A nanobody against a cupin domain from Paludibacterium

The starting design is a 126-residue nanobody that lies against a cupin domain from Paludibacterium, using CDR2, the framework just after it, and CDR3. All structures and binding outcomes here are computed predictions, not measurements.

Target sequence: MTAFVLHTLPAAGRLQEPDTDHVLATVRASQLLLINLVPGSYAFESHAHSEYLLCLSGTLVLEDDAGGQAAAQVGEMIEIPPGLRHRFAPTSDAVIVTVAQNG

Starting design: QVQLVESGGGLVQAGGSLRLSCAVSGRISSDYAIGWFRQAPGKEREFVAGIRWGDGTIYVADSAKGRFTISRDNAKNSVYLQMDSLKPEDTALYYCAAGEYFRPFRLGDEGRFKYWGQGTQVTVSS

A model of the two together, with the target as the first chain:
Amino acid sequence: MTAFVLHTLPAAGRLQEPDTDHVLATVRASQLLLINLVPGSYAFESHAHSEYLLCLSGTLVLEDDAGGQAAAQVGEMIEIPPGLRHRFAPTSDAVIVTVAQNG
Amino acid sequence: QVQLVESGGGLVQAGGSLRLSCAVSGRISSDYAIGWFRQAPGKEREFVAGIRWGDGTIYVADSAKGRFTISRDNAKNSVYLQMDSLKPEDTALYYCAAGEYFRPFRLGDEGRFKYWGQGTQVTVSS
């Protein structure tokens, strides 16, 4: 028997191991990821594709390597353009969802 | 069995350049990152730069930003660290390591790196 599945993402997110990718679903060549993001020190990263980070709980803060910053509250999404060097700011403390490509 | 072998270390004058190589033998998951760490005498080992095996995402520590470039040669199954504008404080034993990729790349979490090379010495003279 099939049934609707409810995902309570803010609560489910906080139950995940901090700073890991929890795969919620695979849709064709993409994955829907749930991340329990906690305060900490993060490396700068860059990649060749856009990335989209949806804030479901807490506050998501990103910084670039030139002093730029963007913050998202619950219900807001940050789009990271290709090639932009960015990292999670140390104060970020959020449950987020993102879409990632498999390789 | 997975092995990582570093090469390319040596003695170089300040302001000079050096290219480190990490040869990978065996199979590494595409979800892993290959990274460079370094440890100077009396200091904690620190992350320098890394690259995700599958999609090529690049990670860089503040200390390496603007001077060091990481790249991968898929045909040779190798990862390179190009180090330019070297300073005496870059003197250290440089390790290649492989570990689980995480989208938030948390610094100080070396325990996620499962495979380690033996290290190659870089010495930068004044």

Numbering runs sequentially along each chain, with no antibody scheme. Binder residues I58, V60, F105 and L107 pair backbone to backbone with target S46, F44, A43 and S41, respectively. Binder P104 rests among target D19, I35, L37, Y42 and F88. Salt bridges join binder D62, R103 and R106 to target R87, E51 and D19, in that order. Each round mutates the template, meaning the best design so far, and is compared with it.

Round 1 makes three mutations: R to W at position 103, P to L at position 104 and F to L at position 105. The predicted interaction with the target suffers. The original residues cover target I35, F88 and A43 and form the salt bridge with E51, while the variant cannot be placed reliably. Lost charge or added bulk may be responsible, but the mutations cannot be judged separately.

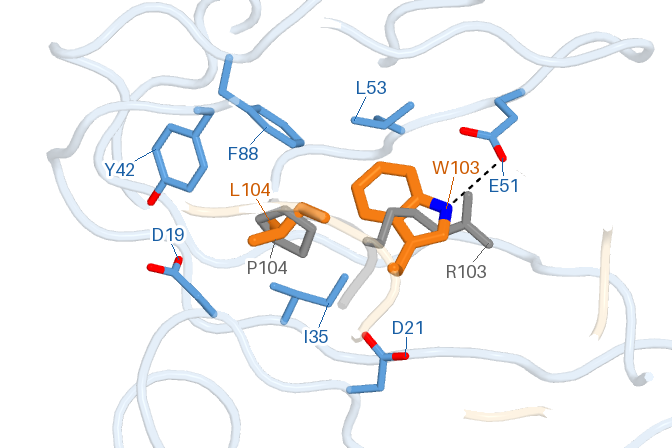
R to W at position 103 and P to L at position 104, with old side chains gray, new ones orange, and target residues including I35, E51 and F88 blue. Dashes in these pictures mark polar contacts in a single prediction; some don't hold up in repeat predictions, and the text doesn't count them.

Round 2 changes R to K at position 103. Predicted binding after this mutation is stronger. The lysine keeps the packing against target I35 and the salt bridge with E51, and adds a salt bridge with E45 and a backbone hydrogen bond to D21. Its compact charged tip probably fits between the glutamates better than arginine's broad one. This variant becomes the template.

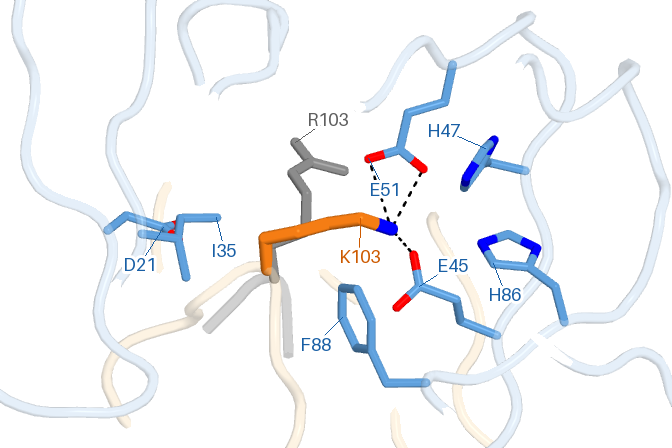
R to K at position 103, among target D21, I35, E45 and E51.

Round 3 combines D to N at position 31, I to T at position 58 and P to A at position 104. In the prediction, the set appears to impair binding. Position 31 loses a faint contact with target G103, position 58 keeps its backbone bond, and the alanine falls short of target I35 and L37. Binder R52 gains a hydrogen bond to the backbone of target Q101. This round alone cannot assign the loss.

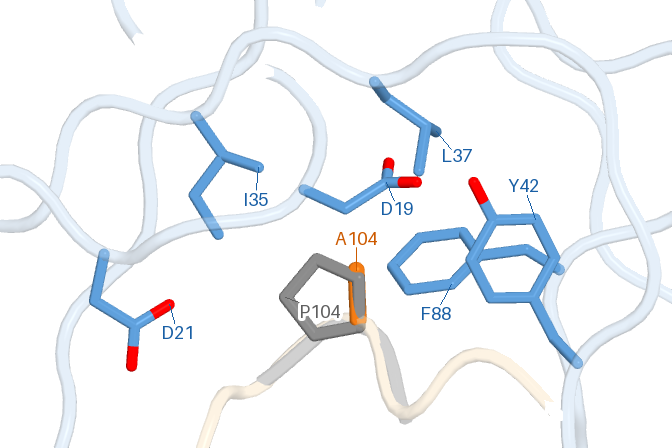
P to A at position 104, with target I35, L37, Y42 and F88.

Round 4 takes I to T at position 58 by itself. What it does is reduce predicted binding. The backbone bond with target S46 persists, so the contacts do not explain the decline. This mutation could account for some or all of the loss in round 3.

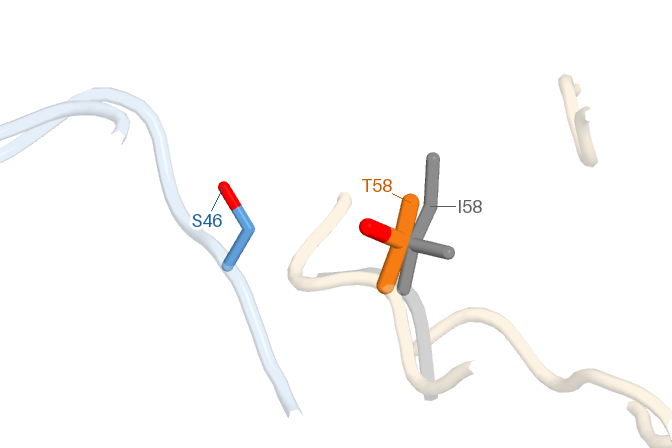
I to T at position 58, beside target S46.

Round 5 changes F to T at position 102. The mutation weakens predicted binding. The phenylalanine lies against T20 and D21 in a target loop, whereas threonine only grazes D19 and D21. The smaller side chain probably covers too little of that loop.

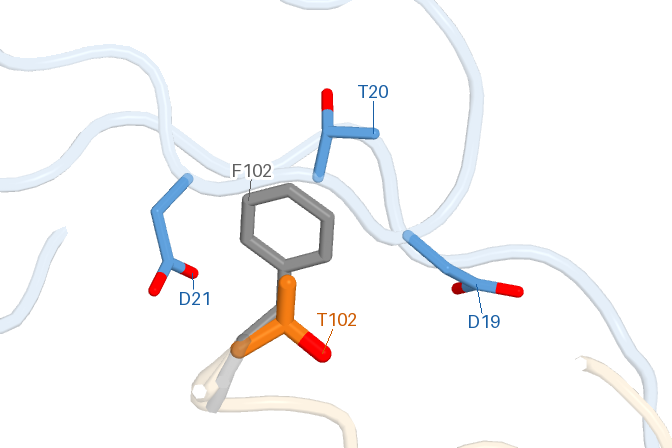
F to T at position 102, beside target D19, T20 and D21.

Round 6 changes R to M at position 52. The variant's predicted affinity is much lower than the template's. The arginine only brushes target Q101, yet with methionine no dependable pose emerges. So faint a contact does not explain the drop, though losing a positive charge near an acidic surface might.

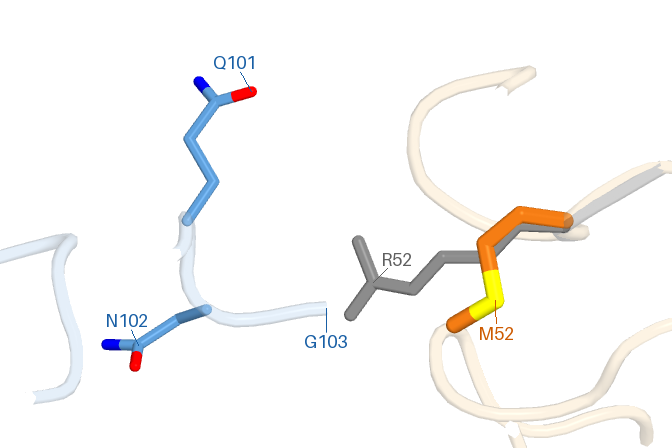
R to M at position 52, with the variant laid onto the template's pose near target Q101, N102 and G103.

Round 7 changes R to N at position 106. The modelled interaction suffers badly. The arginine forms a salt bridge with target D19, hydrogen bonds to the backbone of P39 and lies against Y42. The variant's placement is uncertain, presumably because a short, neutral asparagine cannot span these partners.

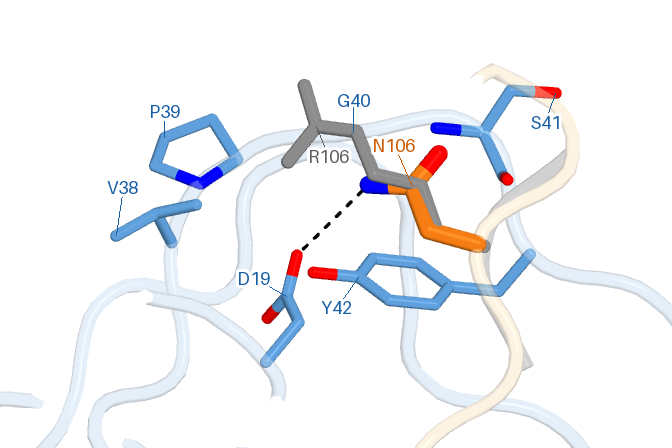
R to N at position 106, with target D19, P39 and Y42.

Round 8 combines D to N at position 31, Y to Q at position 59 and P to A at position 104. Computed binding after these mutations is stronger. The tyrosine simply rests against target E45, while glutamine also hydrogen bonds to it. Binder Y101 gains packing and a hydrogen bond with the same glutamate, and binder K65 settles against target F44. As before, the asparagine has no lasting contact, and the alanine gives up target I35 and L37 while keeping D19, Y42 and F88. Better pairing around E45 is a plausible cause, though the glutamine is not tested alone. All three mutations join K103 in the template.

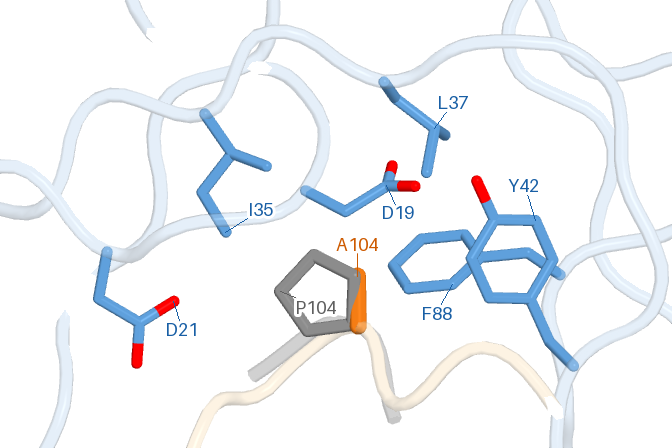
P to A at position 104, among target D19, I35, L37, Y42 and F88.

Round 9 makes T to R at position 57, K to R at position 103 and R to F at position 112. Together they appear to impair predicted binding severely. Binder R57 forms salt bridges with target E45 and E51, while R103 pairs with target D21 and E51 and lets go of E45. Position 112 loses its hydrogen bond to the backbone of target D19. The binder shifts, breaking its V60 backbone bond with target F44 and its D62 salt bridge with target R87. New contacts form elsewhere, but apparently cannot make up for those lost.

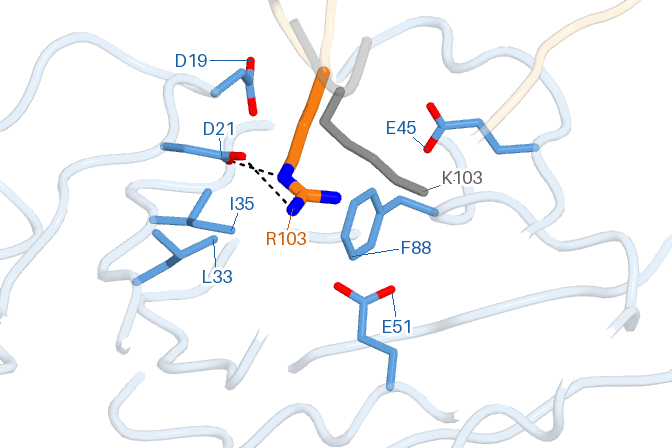
K to R at position 103, with the old binder laid onto the new pose near target D19, D21, E45 and E51.

Round 10 makes G to K at position 54, K to E at position 103 and R to Y at position 106. Their effect is to cut predicted binding sharply, leaving no trustworthy pose. The glycine hardly meets target G103, but binder K103 and R106 hold the salt bridges with target E45, E51 and D19. Reversing one charge and removing the other is a likely cause, although the individual effects are unresolved.

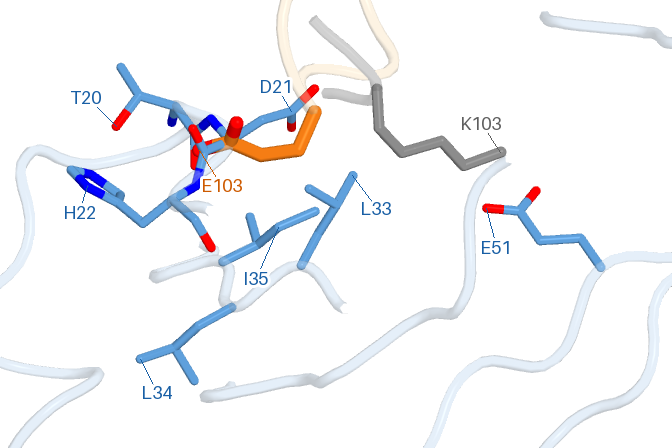
K to E at position 103, with the variant laid onto the template's pose near target D21, I35 and E51.

Round 11 changes R to K at position 52. The mutation has essentially no effect on predicted binding. The template's hydrogen bond to the backbone of target Q101 fades to a glancing contact, which suggests that charge matters more here than that bond. The template keeps its arginine.

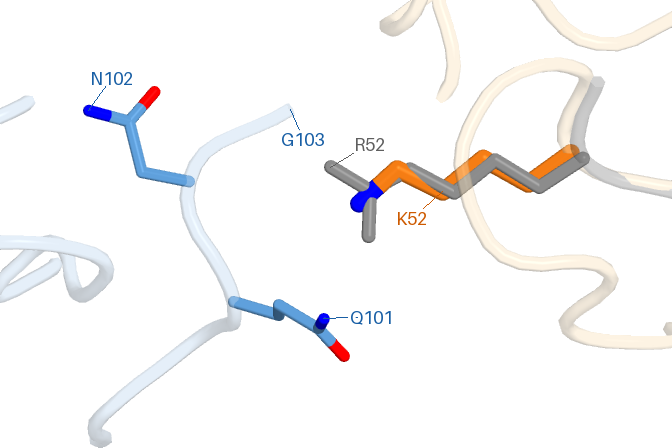
R to K at position 52, near target Q101, N102 and G103.

Round 12 changes Y to E at position 101. The variant's computed affinity seems far lower than the template's. The tyrosine packs against target E45 and hydrogen bonds to it, whereas glutamate sets a like charge beside it. Binder K103 also loses its salt bridge with E45, and binder K65 leaves target F44. Repulsion probably unsettles the surrounding network.

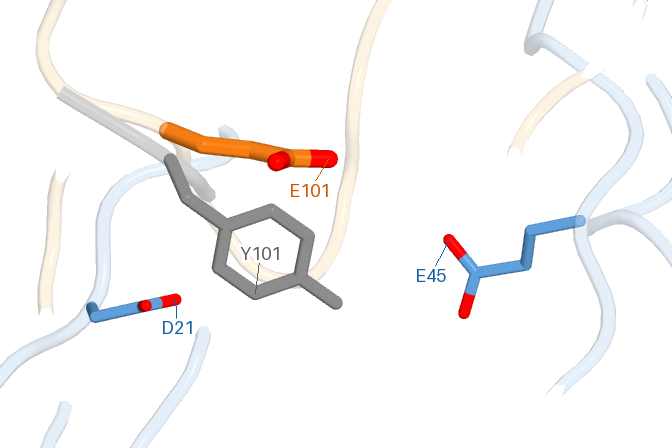
Y to E at position 101, with target D21 and E45.

Round 13 makes Y to F at position 101, R to L at position 106 and L to Y at position 107. The predicted interaction suffers greatly, and the binder has no clear placement. Phenylalanine lacks a hydroxyl to offer target E45, and leucine cannot form a salt bridge with target D19. The new tyrosine adds bulk where binder L107 fits against target S41, Y42 and A43. Any of these could contribute.

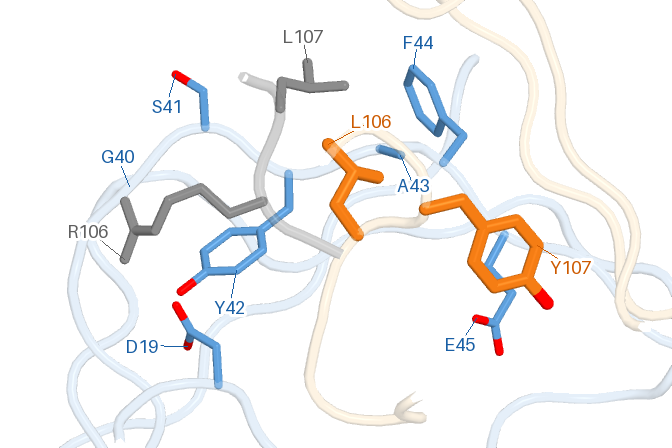
R to L at position 106 and L to Y at position 107, with the variant laid onto the template's pose near target D19, S41, Y42 and A43.

Round 14 changes F to H at position 105. Predicted binding afterward is about the same. Histidine retains the backbone bond and packing with target A43, and binder R106 gains a hydrogen bond to the backbone of target V38. Either ring seems to serve, and the template keeps phenylalanine.

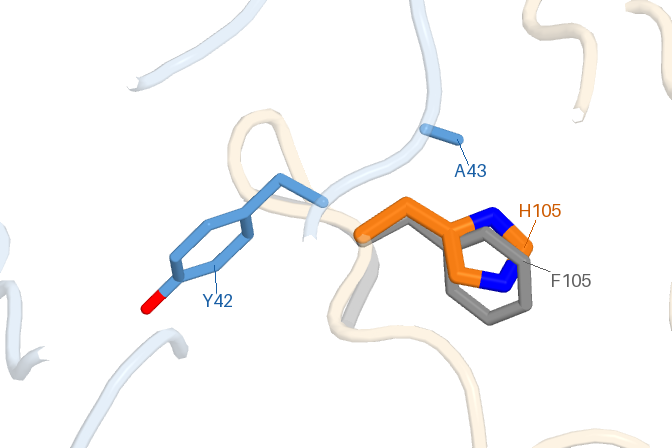
F to H at position 105, beside target Y42 and A43.

Round 15 makes I to T at position 58, F to D at position 102 and K to Y at position 103. The combination appears to impair modelled binding heavily. The threonine keeps its backbone bond with target S46. The aspartate hydrogen bonds to the backbone of target D21 but brings a like charge close to that residue. The tyrosine reaches target L53 and T98 and hydrogen bonds to E51, yet lacks the lysine's salt bridges. Binder F105 also loses its backbone bond with target A43. Poorer charge matching may add to the cost that threonine shows alone.

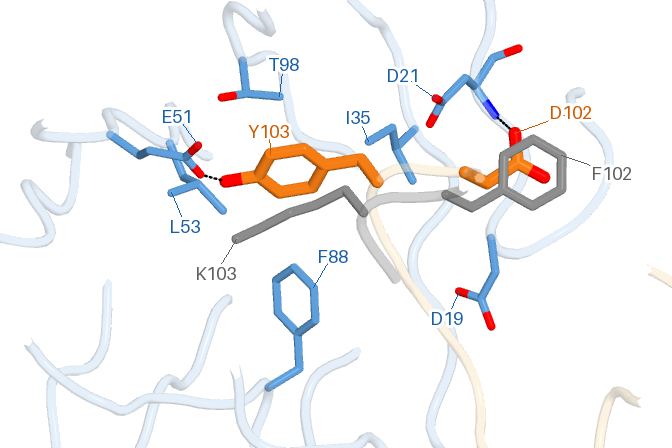
K to Y at position 103 and F to D at position 102, among target D21, E51, L53, F88 and T98.

Round 16 changes R to N at position 52. What this does is reduce predicted binding. Asparagine loses the bond to target Q101 and finds no stable partner. Binder K65 trades packing against target F44 for a salt bridge with target D65, and binder K103 loses its hold on target E45. Alongside the methionine and lysine results, this points to a preference for positive charge at position 52.

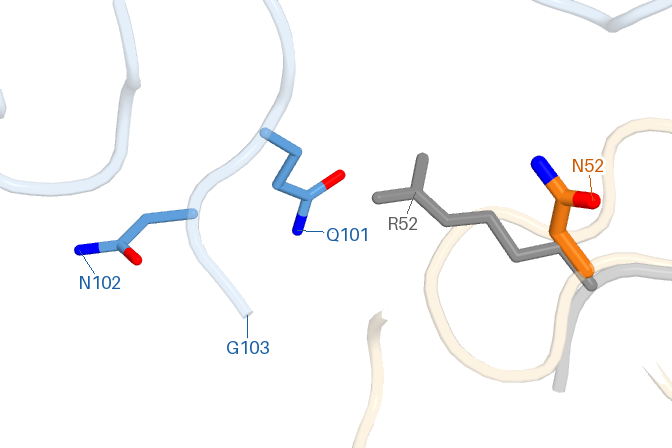
R to N at position 52, near target Q101, N102 and G103.

The best design is the round 8 template, carrying D to N at position 31, Y to Q at position 59, R to K at position 103 and P to A at position 104. Its predicted binding is far better than the starting design's, with moderate confidence in the modelled interface.

Final design: QVQLVESGGGLVQAGGSLRLSCAVSGRISSNYAIGWFRQAPGKEREFVAGIRWGDGTIQVADSAKGRFTISRDNAKNSVYLQMDSLKPEDTALYYCAAGEYFKAFRLGDEGRFKYWGQGTQVTVSS

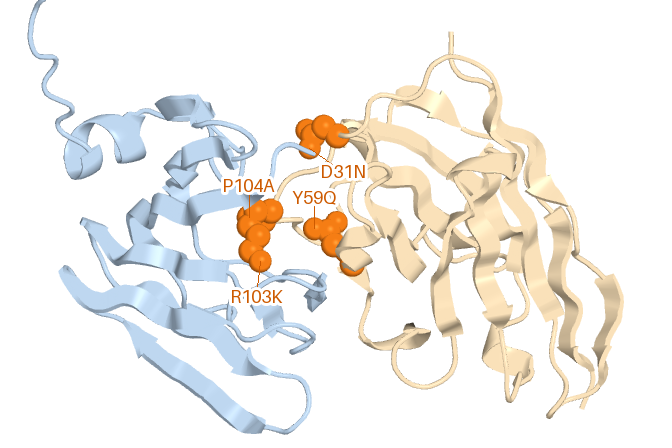
The whole final complex, with the target pale blue, the binder pale orange, and side chains that differ from the start as orange spheres.

The predictions favor a binder that meets this target's acidic residues with well-placed positive charges and hydrogen bond donors. They prefer lysine at position 103, between target E45 and E51, and arginine at 106, spanning target D19, P39 and Y42. Position 52 takes arginine or lysine. Binder Q59 and Y101 supply neutral donors around target E45.

The favored pose also rests on backbone pairing at binder positions 58, 60, 105 and 107, with binder D62 facing target R87. Isoleucine at 58 and phenylalanine at 102 each fare better than threonine, alanine is accommodated at 104, and 105 accepts phenylalanine or histidine. The predictions argue against acidic side chains beside target E45 or, less certainly, D21, against removing the positive charge at binder position 52, 106 or probably 103, and against new salt bridges that come at the expense of the backbone pairing.